# A nanobody against a helical face of an MmgE/PrpD family protein

Target, an MmgE/PrpD family protein from Pseudomonadaceae: MQFDPNTAIVKAVELTTAHLTKPDMQLLQSLADQYAASSVPPTVMAHLYGAVIAIGALTVEAIKAAGCSSQLGAILDGCLRDGEVMYLAFDSTGPFVEGLEEFDW

Starting nanobody (VHH): QVQLAESGGGLVQAGGSLRLSCAASGRTSDLFVMGWFRQAPGKERDFVAGILVLLGSTYYADSVKGRFTITRDNYKNTLYLQMDSLKPEDTAVYYCKGFYYDSDYYSLDYVWGQGTLVTVSS

Predicted structure:
């Protein structure tokens, strides 16, 4: 049996970290660190050049309650509203999206 | 389960101070993220300040940064919001929100407090 990746594709959104404020990136990194310090299964993962968020209503609410920017909140809401996005990734080499503000940090 | 109860709201003159408290009871060791939100008449609930319970990192809305301070007393399981240099624009019902790990469902869940009214007169 050969592995066919099309049997296990999920929908993800990838964006540049330039669409995050510096506090947004710090928040995502700190939240990922808190998951690592706990027994809570992680839905926010961070690395040197970005972060990955498993999209779900409770995770989005927790990120907002930790104090994300209005733009990050709007991006998260858009991913939830889509209904099929499983992951949102931010990467320093990720694509830019017209209409989103870009931050220099 | 976790229950939250706010207190400390009231009427204060512009430039004054108040301290809000949010007492947590129940399975408080499962708290993960806590925050303060506020709702002015005719508006949505807006984020004010947040804290990561385990690591202690704090975050603030730009409109309150430098004036408000969020803290948590782990022994009393009480979240605080120290509000200094109050402005009429700070008038709102202030809500505490807590996210906790629900081991029965292996996921986070949340709870709101009932709210406490802050009125800042000019």
């Amino acid at each position: 049996m050969q592995f066919d990746p099309n049997t296990a594709i999920v929908k993800a959104v990838e964006l540049t970290t330039a669409h995050l404020t510096k506090p947004d990136m710090q928040l995502l990194q700190s939240l990922a660190d808190q998951y690592a310090a706990s027994s809570v299964p992680p839905t926010v993962m961070a690395h040197l050049y970005g972060a990955v968020i498993a999209i779900g209503a409770l995770t989005v609410e927790a990120i907002k309650a930790a104090g994300c920017s209005s733009q990050l909140g709007a991006i998260l809401d858009g991913c939830l509203r889509d209904g099929e996005v499983m992951y949102l990734a931010f990467d320093s080499t990720g694509p830019f999206v017209e209409g989103l503000e870009e931050f220099d940090w | 389960q976790v229950q939250l109860a706010e207190s400390g709201g009231g009427l204060v003159q512009a430039g004054g101070s108040l301290r809000l408290s949010c007492a947590a009871s129940g399975r408080t060791s499962d708290l993960f993220v806590m925050g303060w939100f506020r709702q002015a008449p005719g508006k949505e609930r807006d984020f004010v300040a947040g804290i990561l319970v385990l690591l202690g990192s704090t975050y603030y809305a730009d409109s309150v940064k430098g004036r408000f301070t969020i803290t948590r007393d782990n022994y009393k399981n009480t979240l605080y919001l120290q509000m200094d240099s109050l402005k009429p624009e700070d008038t709102a019902v202030y809500y505490c929100k807590g996210f906790y790990y629900d081991s029965d469902y292996y996921s986070l869940d949340y709870v709101w407090g009932q709210g406490t009214l802050v009125t800042v007169s000019s």

The site is mostly helical: target Leu27 to Tyr35 and Leu58 to Ala66 present aliphatic patches among polar groups, beside a loop carrying Val40 and Pro41. The nanobody meets it with all three CDRs and with framework residues Phe37 and Phe47. Numbering is sequential along each chain, not by an antibody scheme.

All structures and binding outcomes are computed, not measured. Each variant is built on and compared with the template, the best design so far.

## 1. Position 32

The substitution p.Phe32Trp is expected to give a weaker binder. In CDR1, Phe32 packs against target Gln34, Tyr35 and Val40, with a backbone hydrogen bond to Gln34. Tryptophan keeps these and adds target Leu31, so lost contacts are not the cause; the larger ring may fit less comfortably.

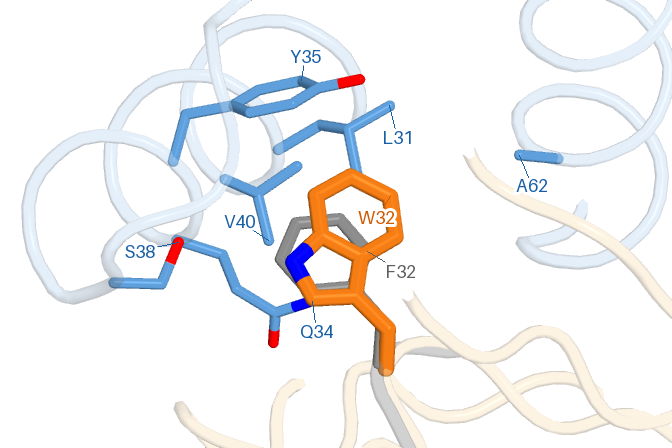
Close-up of p.Phe32Trp near target Leu31, Gln34, Tyr35 and Val40, with the old side chain gray, the new one orange and target residues blue. These views use one predicted model apiece and draw its polar contacts as dashes; the text follows the consensus of the predictions, so the two can differ.

## 2. Positions 55 and 106

With p.Leu55Ser + p.Tyr106Arg, the nanobody comes out behind in the prediction. CDR2's Leu55 packs on target Asp33 and Gln34 and makes a backbone hydrogen bond to the latter, whereas serine only grazes Gln34. In CDR3, either residue at 106 merely brushes target Pro41, making serine the likelier cost in this pose.

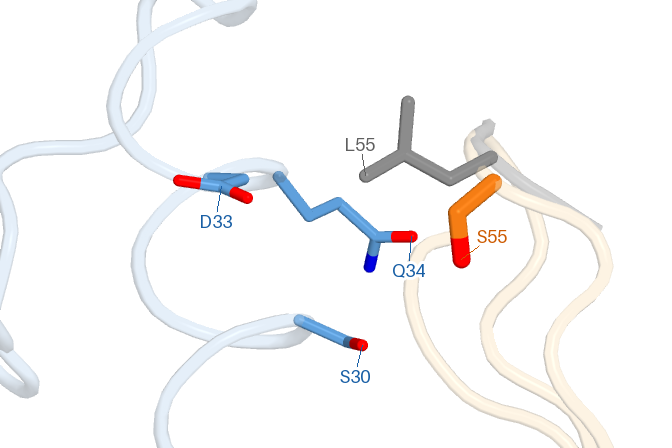
Close-up of p.Leu55Ser with target Ser30, Asp33 and Gln34.

## 3. Position 52

A much weaker binder is expected from p.Leu52Trp. Leu52 of CDR2 rests on target Ser30 and Leu31, and with tryptophan the complex cannot be modelled reliably. The indole is probably too bulky to lie against this helix.

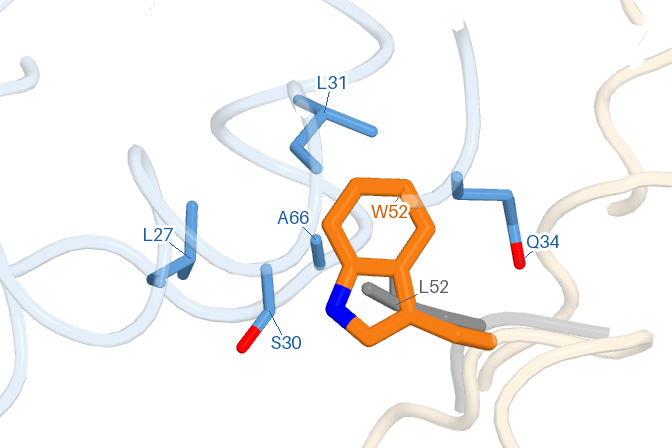
The p.Leu52Trp variant laid onto the template's pose, near target Ser30 and Leu31.

## 4. Position 54

The p.Leu54Ile variant comes out level in the prediction, and the template stays. This CDR2 residue loses contact with target Ser38 but keeps its packing and backbone hydrogen bond with Gln34, apparently the more important partner.

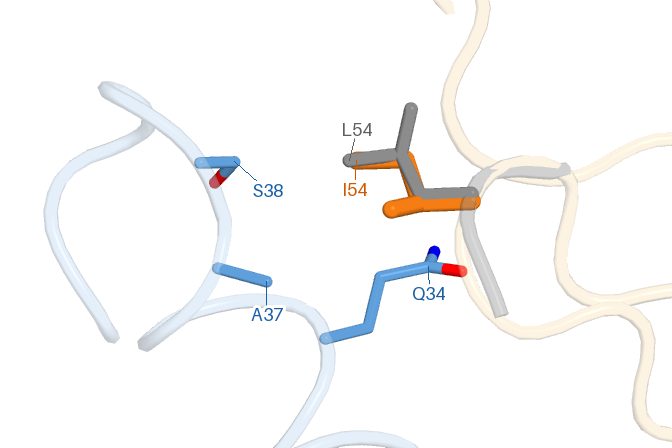
Close-up of p.Leu54Ile with target Gln34, Ala37 and Ser38.

## 5. Positions 33 and 59

The pair p.Val33Met + p.Tyr59Leu falls far behind in the prediction, with no dependable pose. In the template, CDR1's Val33 covers target Ala65 and Ala66, while CDR2's Tyr59 packs on target Leu27 and Ala66 and hydrogen-bonds to Ser30. Methionine may crowd the alanines, and leucine lacks the ring and hydroxyl; either could be responsible.

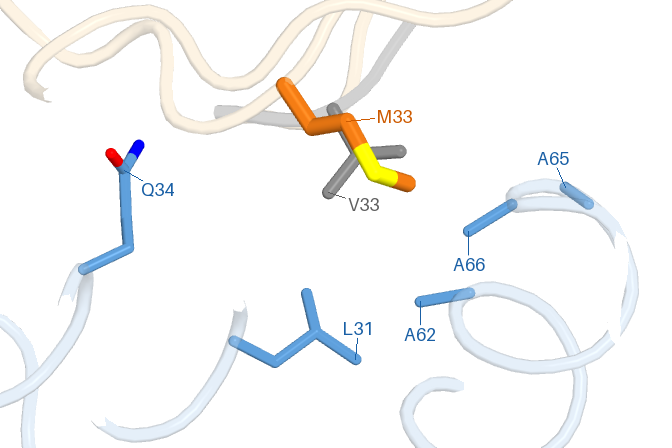
Close-up of p.Val33Met with target Ala62, Ala65 and Ala66.

## 6. Positions 32 and 54

Combining p.Phe32Ser + p.Leu54Phe is expected to weaken binding greatly. Both original residues pack around target Gln34, and the variant's placement is uncertain. Serine removes the ring that covers target Tyr35 and Val40, while phenylalanine adds bulk nearby, but their effects cannot be separated.

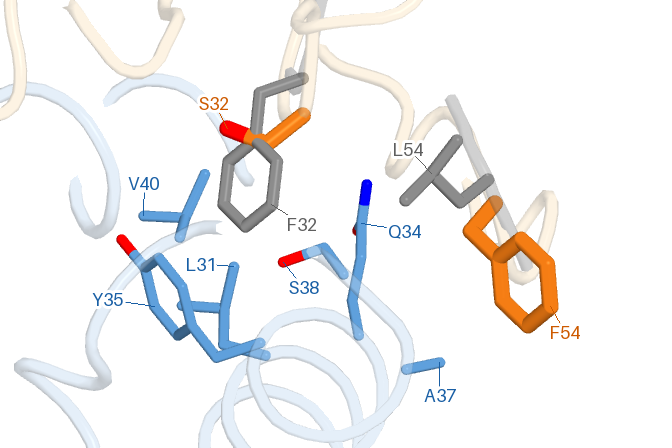
Close-up of p.Phe32Ser + p.Leu54Phe around target Gln34, Tyr35 and Val40.

## 7. Positions 32 and 52

Variant p.Phe32Tyr + p.Leu52Ala comes out far behind in the prediction and cannot be positioned with confidence. Tyrosine may push a hydroxyl into the nonpolar contact with target Tyr35 and Val40, while alanine probably leaves a gap over target Ser30 and Leu31.

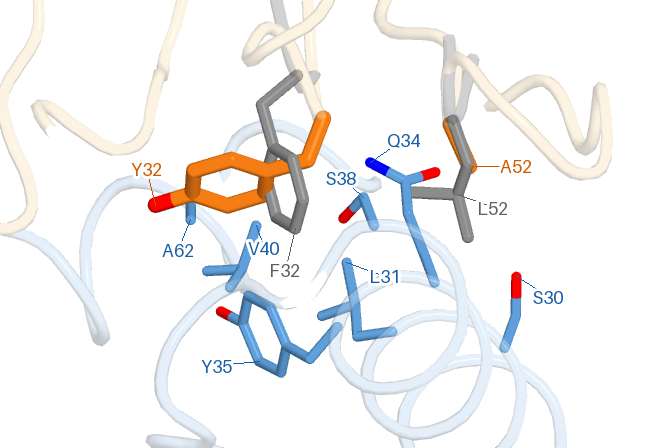
Close-up of p.Phe32Tyr + p.Leu52Ala with target Ser30, Leu31, Tyr35 and Val40.

## 8. Positions 107 and 110

Predicted binding is about unchanged by p.Ser107Gly + p.Tyr110Asp, which is not retained. In CDR3, position 107 has no lasting target contact either way, and aspartate still meets target Leu58 as tyrosine does. Although binder Val33 loses target Ala66, the ring at 110 appears dispensable.

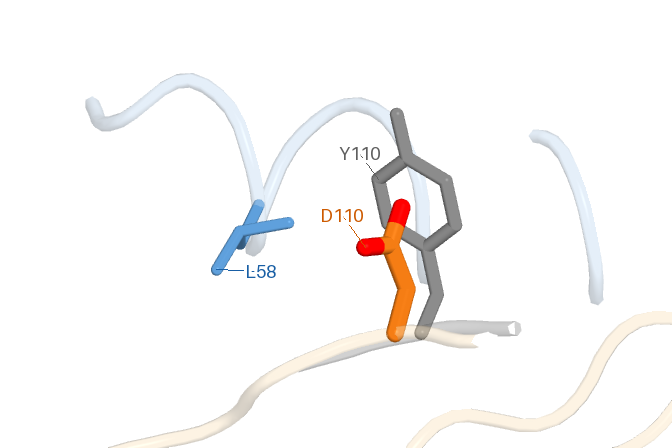
Close-up of p.Tyr110Asp with target Leu58.

## 9. Positions 99 and 109

The nanobody bearing p.Phe99Lys + p.Asp109Asn is expected to be a far weaker binder, and no reliable pose emerges. CDR3's Phe99 lies across target Glu61, Ala62 and Ala65, whereas Asp109 makes no persistent contact. Losing the ring is the likelier cause: lysine might pair with the glutamate but would cover the alanines poorly.

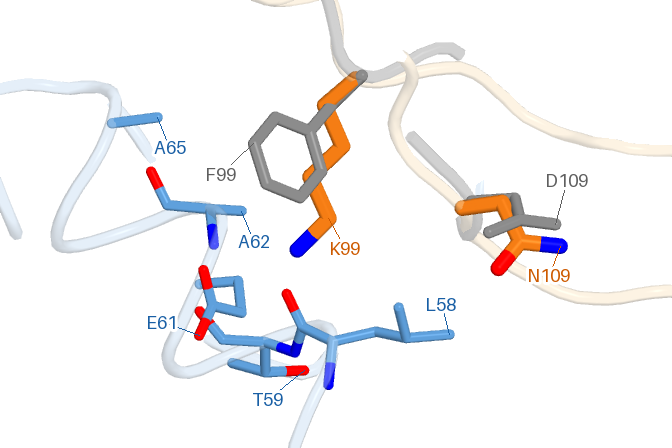
The p.Phe99Lys + p.Asp109Asn variant laid onto the template's pose, near target Glu61, Ala62 and Ala65.

## 10. Positions 52 and 101

With p.Leu52Ile + p.Tyr101Leu, the design comes out ahead in the prediction and becomes the template. The pose shifts: residue 52 moves from target Ser30 and Leu31 to Leu27 and Ala66, and CDR3 residue 101 from target Val40 and Pro41 to Gln34, Tyr35 and Val40.

Binder Phe32 trades target Tyr35 and Val40 for Leu31, and its backbone hydrogen bond to target Gln34 passes to the binder's own Leu31. Binder Leu55 now reaches target Ser30. The aliphatic pair seems to seat the loops better, though neither substitution can be credited alone.

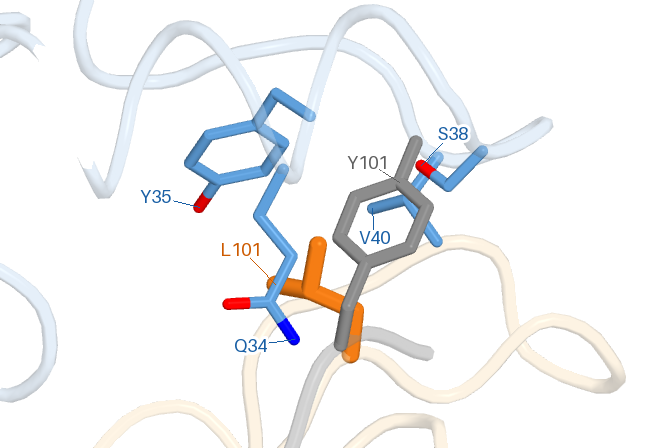
Close-up of p.Tyr101Leu with target Gln34, Tyr35 and Val40, the old binder laid onto the new pose.

## 11. Position 32

Introducing p.Phe32Pro puts the variant far behind in the prediction, without a trustworthy pose. Phe32 now packs on target Ser30, Leu31, Gln34 and Ala66. Proline cannot span that surface and may also distort CDR1.

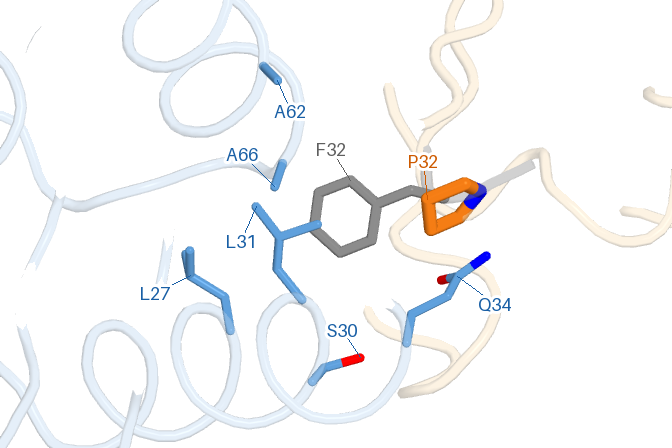
The p.Phe32Pro variant laid onto the template's pose, near target Ser30, Leu31, Gln34 and Ala66.

## 12. Position 106

A weaker binder is expected from p.Tyr106Ile. In the shifted pose, tyrosine packs on target Ser39 and Pro41; isoleucine, perhaps too short, keeps only Pro41. Binder Phe47 gains target Ala65, but binder Leu31 loses its hydrogen bond to target Gln34, and Leu101 its packing there.

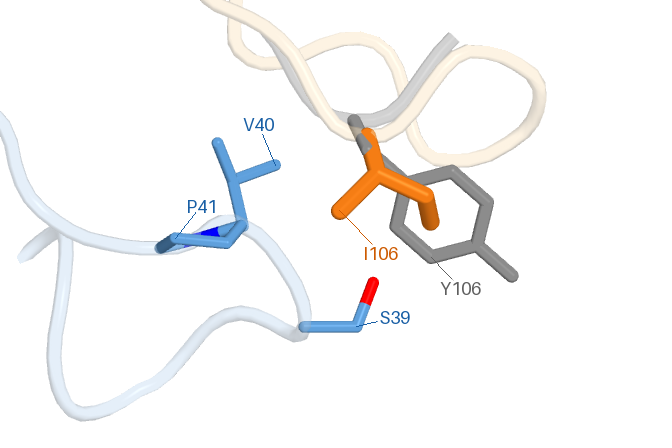
Close-up of p.Tyr106Ile with target Ser39, Val40 and Pro41.

## 13. Positions 31 and 55

The combination p.Leu31Ile + p.Leu55Trp is expected to bind much more weakly, and its pose is unresolved. In the template, CDR1's Leu31 makes the backbone hydrogen bond to target Gln34, and Leu55 rests on target Ser30. Branching beside that backbone or the indole's bulk could disturb the fit.

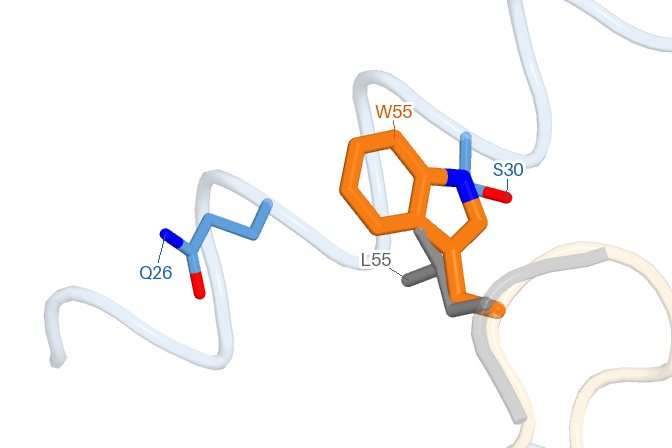
Close-up of p.Leu55Trp with target Gln26 and Ser30.

## 14. Positions 55 and 106

On the present template, p.Leu55Ser + p.Tyr106Arg is expected to give a stronger binder, and it is carried forward. Arginine keeps the packing on target Pro41 and hydrogen-bonds to the backbone of Ser39, while serine only skims target Ser30. Binder Phe32 regains target Tyr35 and its bond to Gln34, which binder Leu101 no longer touches; binder Phe47 gains target Ala65.

The same pair falls behind in variant 2. The shifted pose probably explains the reversal, leaving Leu55 less to lose and bringing residue 106 within reach of the target loop.

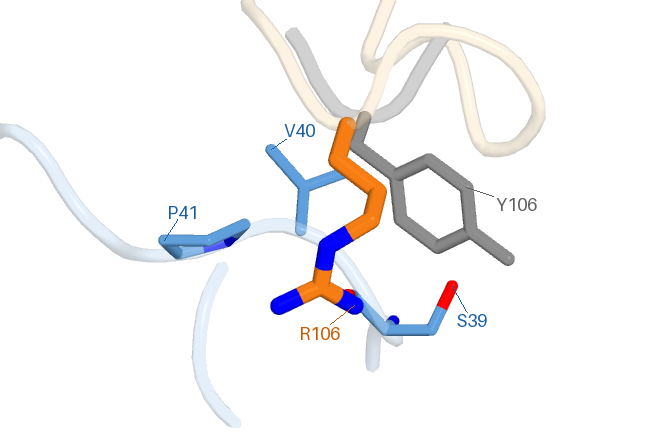
Close-up of p.Tyr106Arg with target Ser39, Val40 and Pro41.

## 15. Position 103

The prediction is essentially unchanged for p.Ser103Glu, so the template stands. CDR3's Ser103 lightly touches target Ser39 and Val40; glutamate packs on Ser39 and hydrogen-bonds to it, backbone included. These bonds may only repay the cost of taking a carboxylate out of water.

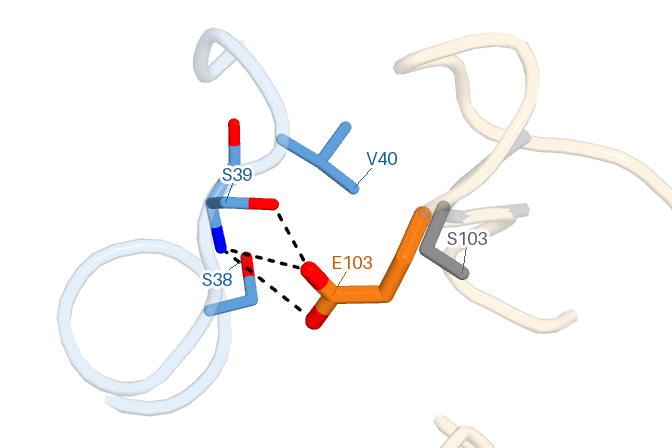
Close-up of p.Ser103Glu with target Ser38, Ser39 and Val40.

## 16. Position 103

Variant p.Ser103Phe comes out behind in the prediction. The ring packs on target Ser38 and Val40, more contact than serine makes, so the contacts do not explain the decline. This partly polar edge may suit polar side chains better.

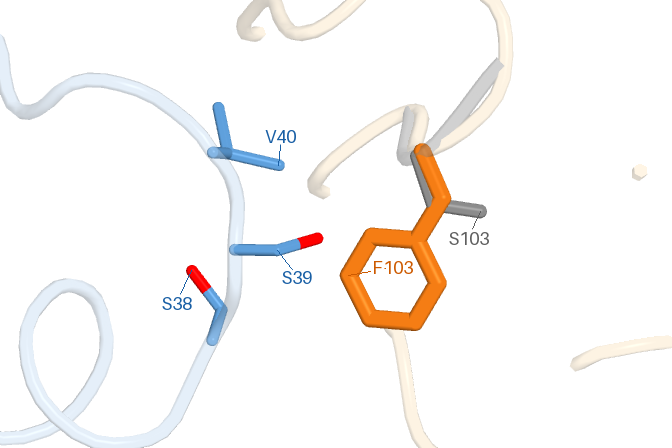
Close-up of p.Ser103Phe with target Ser38, Ser39 and Val40.

## 17. Position 57

With p.Ser57Asp, the nanobody is expected to be a stronger binder and becomes the template. CDR2's Ser57 has no stable target contact, whereas aspartate hydrogen-bonds to target Gln26 and Ser30, whose amide and hydroxyl suit a carboxylate. Binder Phe47 gains target Ala66, and Tyr59 gains target Pro23. Together these apparently outweigh the loss of binder Phe32's bond to target Gln34 and Phe99's packing on target Leu58.

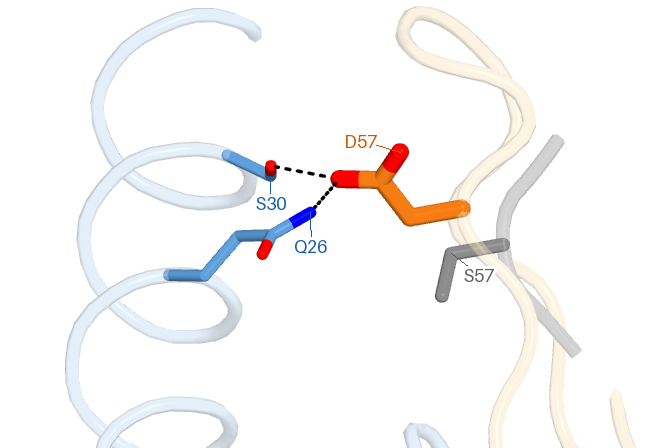
Close-up of p.Ser57Asp with target Gln26 and Ser30.

## 18. Positions 52 and 108

The pair p.Ile52Ser + p.Leu108Val lands far behind in the prediction, with no convincing pose. Ile52 by now packs on target Leu27, Ser30, Leu31 and Ala66, and CDR3's Leu108 on target Leu58. Both replacements shed nonpolar surface; serine is the more drastic, but its effect is not isolated.

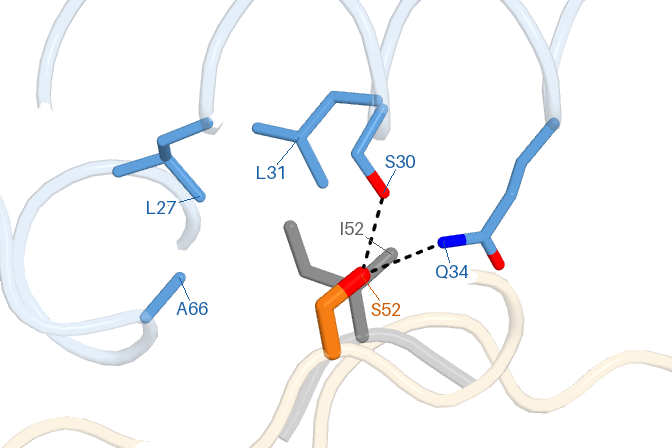
Close-up of p.Ile52Ser with target Leu27, Ser30, Leu31 and Ala66.

## The final design and what the target favors

The best design is variant 17, carrying p.Leu52Ile + p.Leu55Ser + p.Ser57Asp + p.Tyr101Leu + p.Tyr106Arg. It comes out far ahead of the start in the prediction, with a confidently modelled interface.

Final sequence: QVQLAESGGGLVQAGGSLRLSCAASGRTSDLFVMGWFRQAPGKERDFVAGIIVLSGDTYYADSVKGRFTITRDNYKNTLYLQMDSLKPEDTAVYYCKGFYLDSDYRSLDYVWGQGTLVTVSS

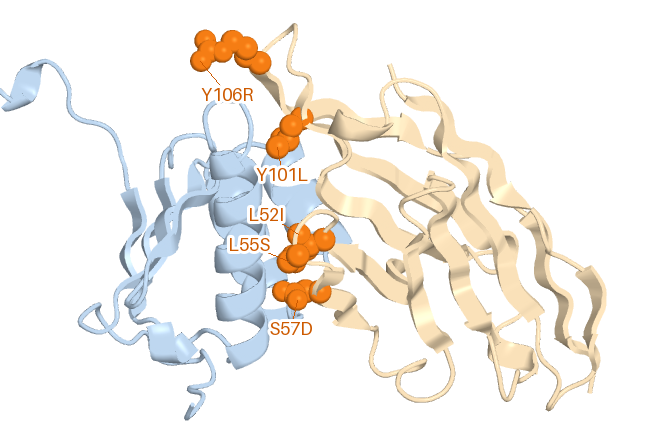
The whole final complex, with the target pale blue, the binder pale orange and side chains that differ from the start as orange spheres.

The predictions favor a closely fitted nonpolar core. On the binder, that means phenylalanine at 32 against target Leu31, Gln34 and Tyr35, a medium aliphatic residue at 52 between target Leu27 and Ala66, and leucine at 101 on target Tyr35 and Val40. Binder Val33, Phe37, Phe47, Tyr59 and Phe99 cover the target's alanine-rich patch, though none is tested alone.

Around this core, the favored design places binder Asp57 at target Gln26 and Ser30, and Arg106 at the target's Ser39 backbone. It keeps binder Lys97 salt-bridged to target Glu61, and backbone hydrogen bonds from binder positions 31 and 54 to target Gln34.

The predictions argue against replacing binder Phe32, against very large or small residues at 52, and against isoleucine at 106 or phenylalanine at 103. Extra contacts alone do not ensure a predicted gain, and substitutions rejected in one pose can be favored in another.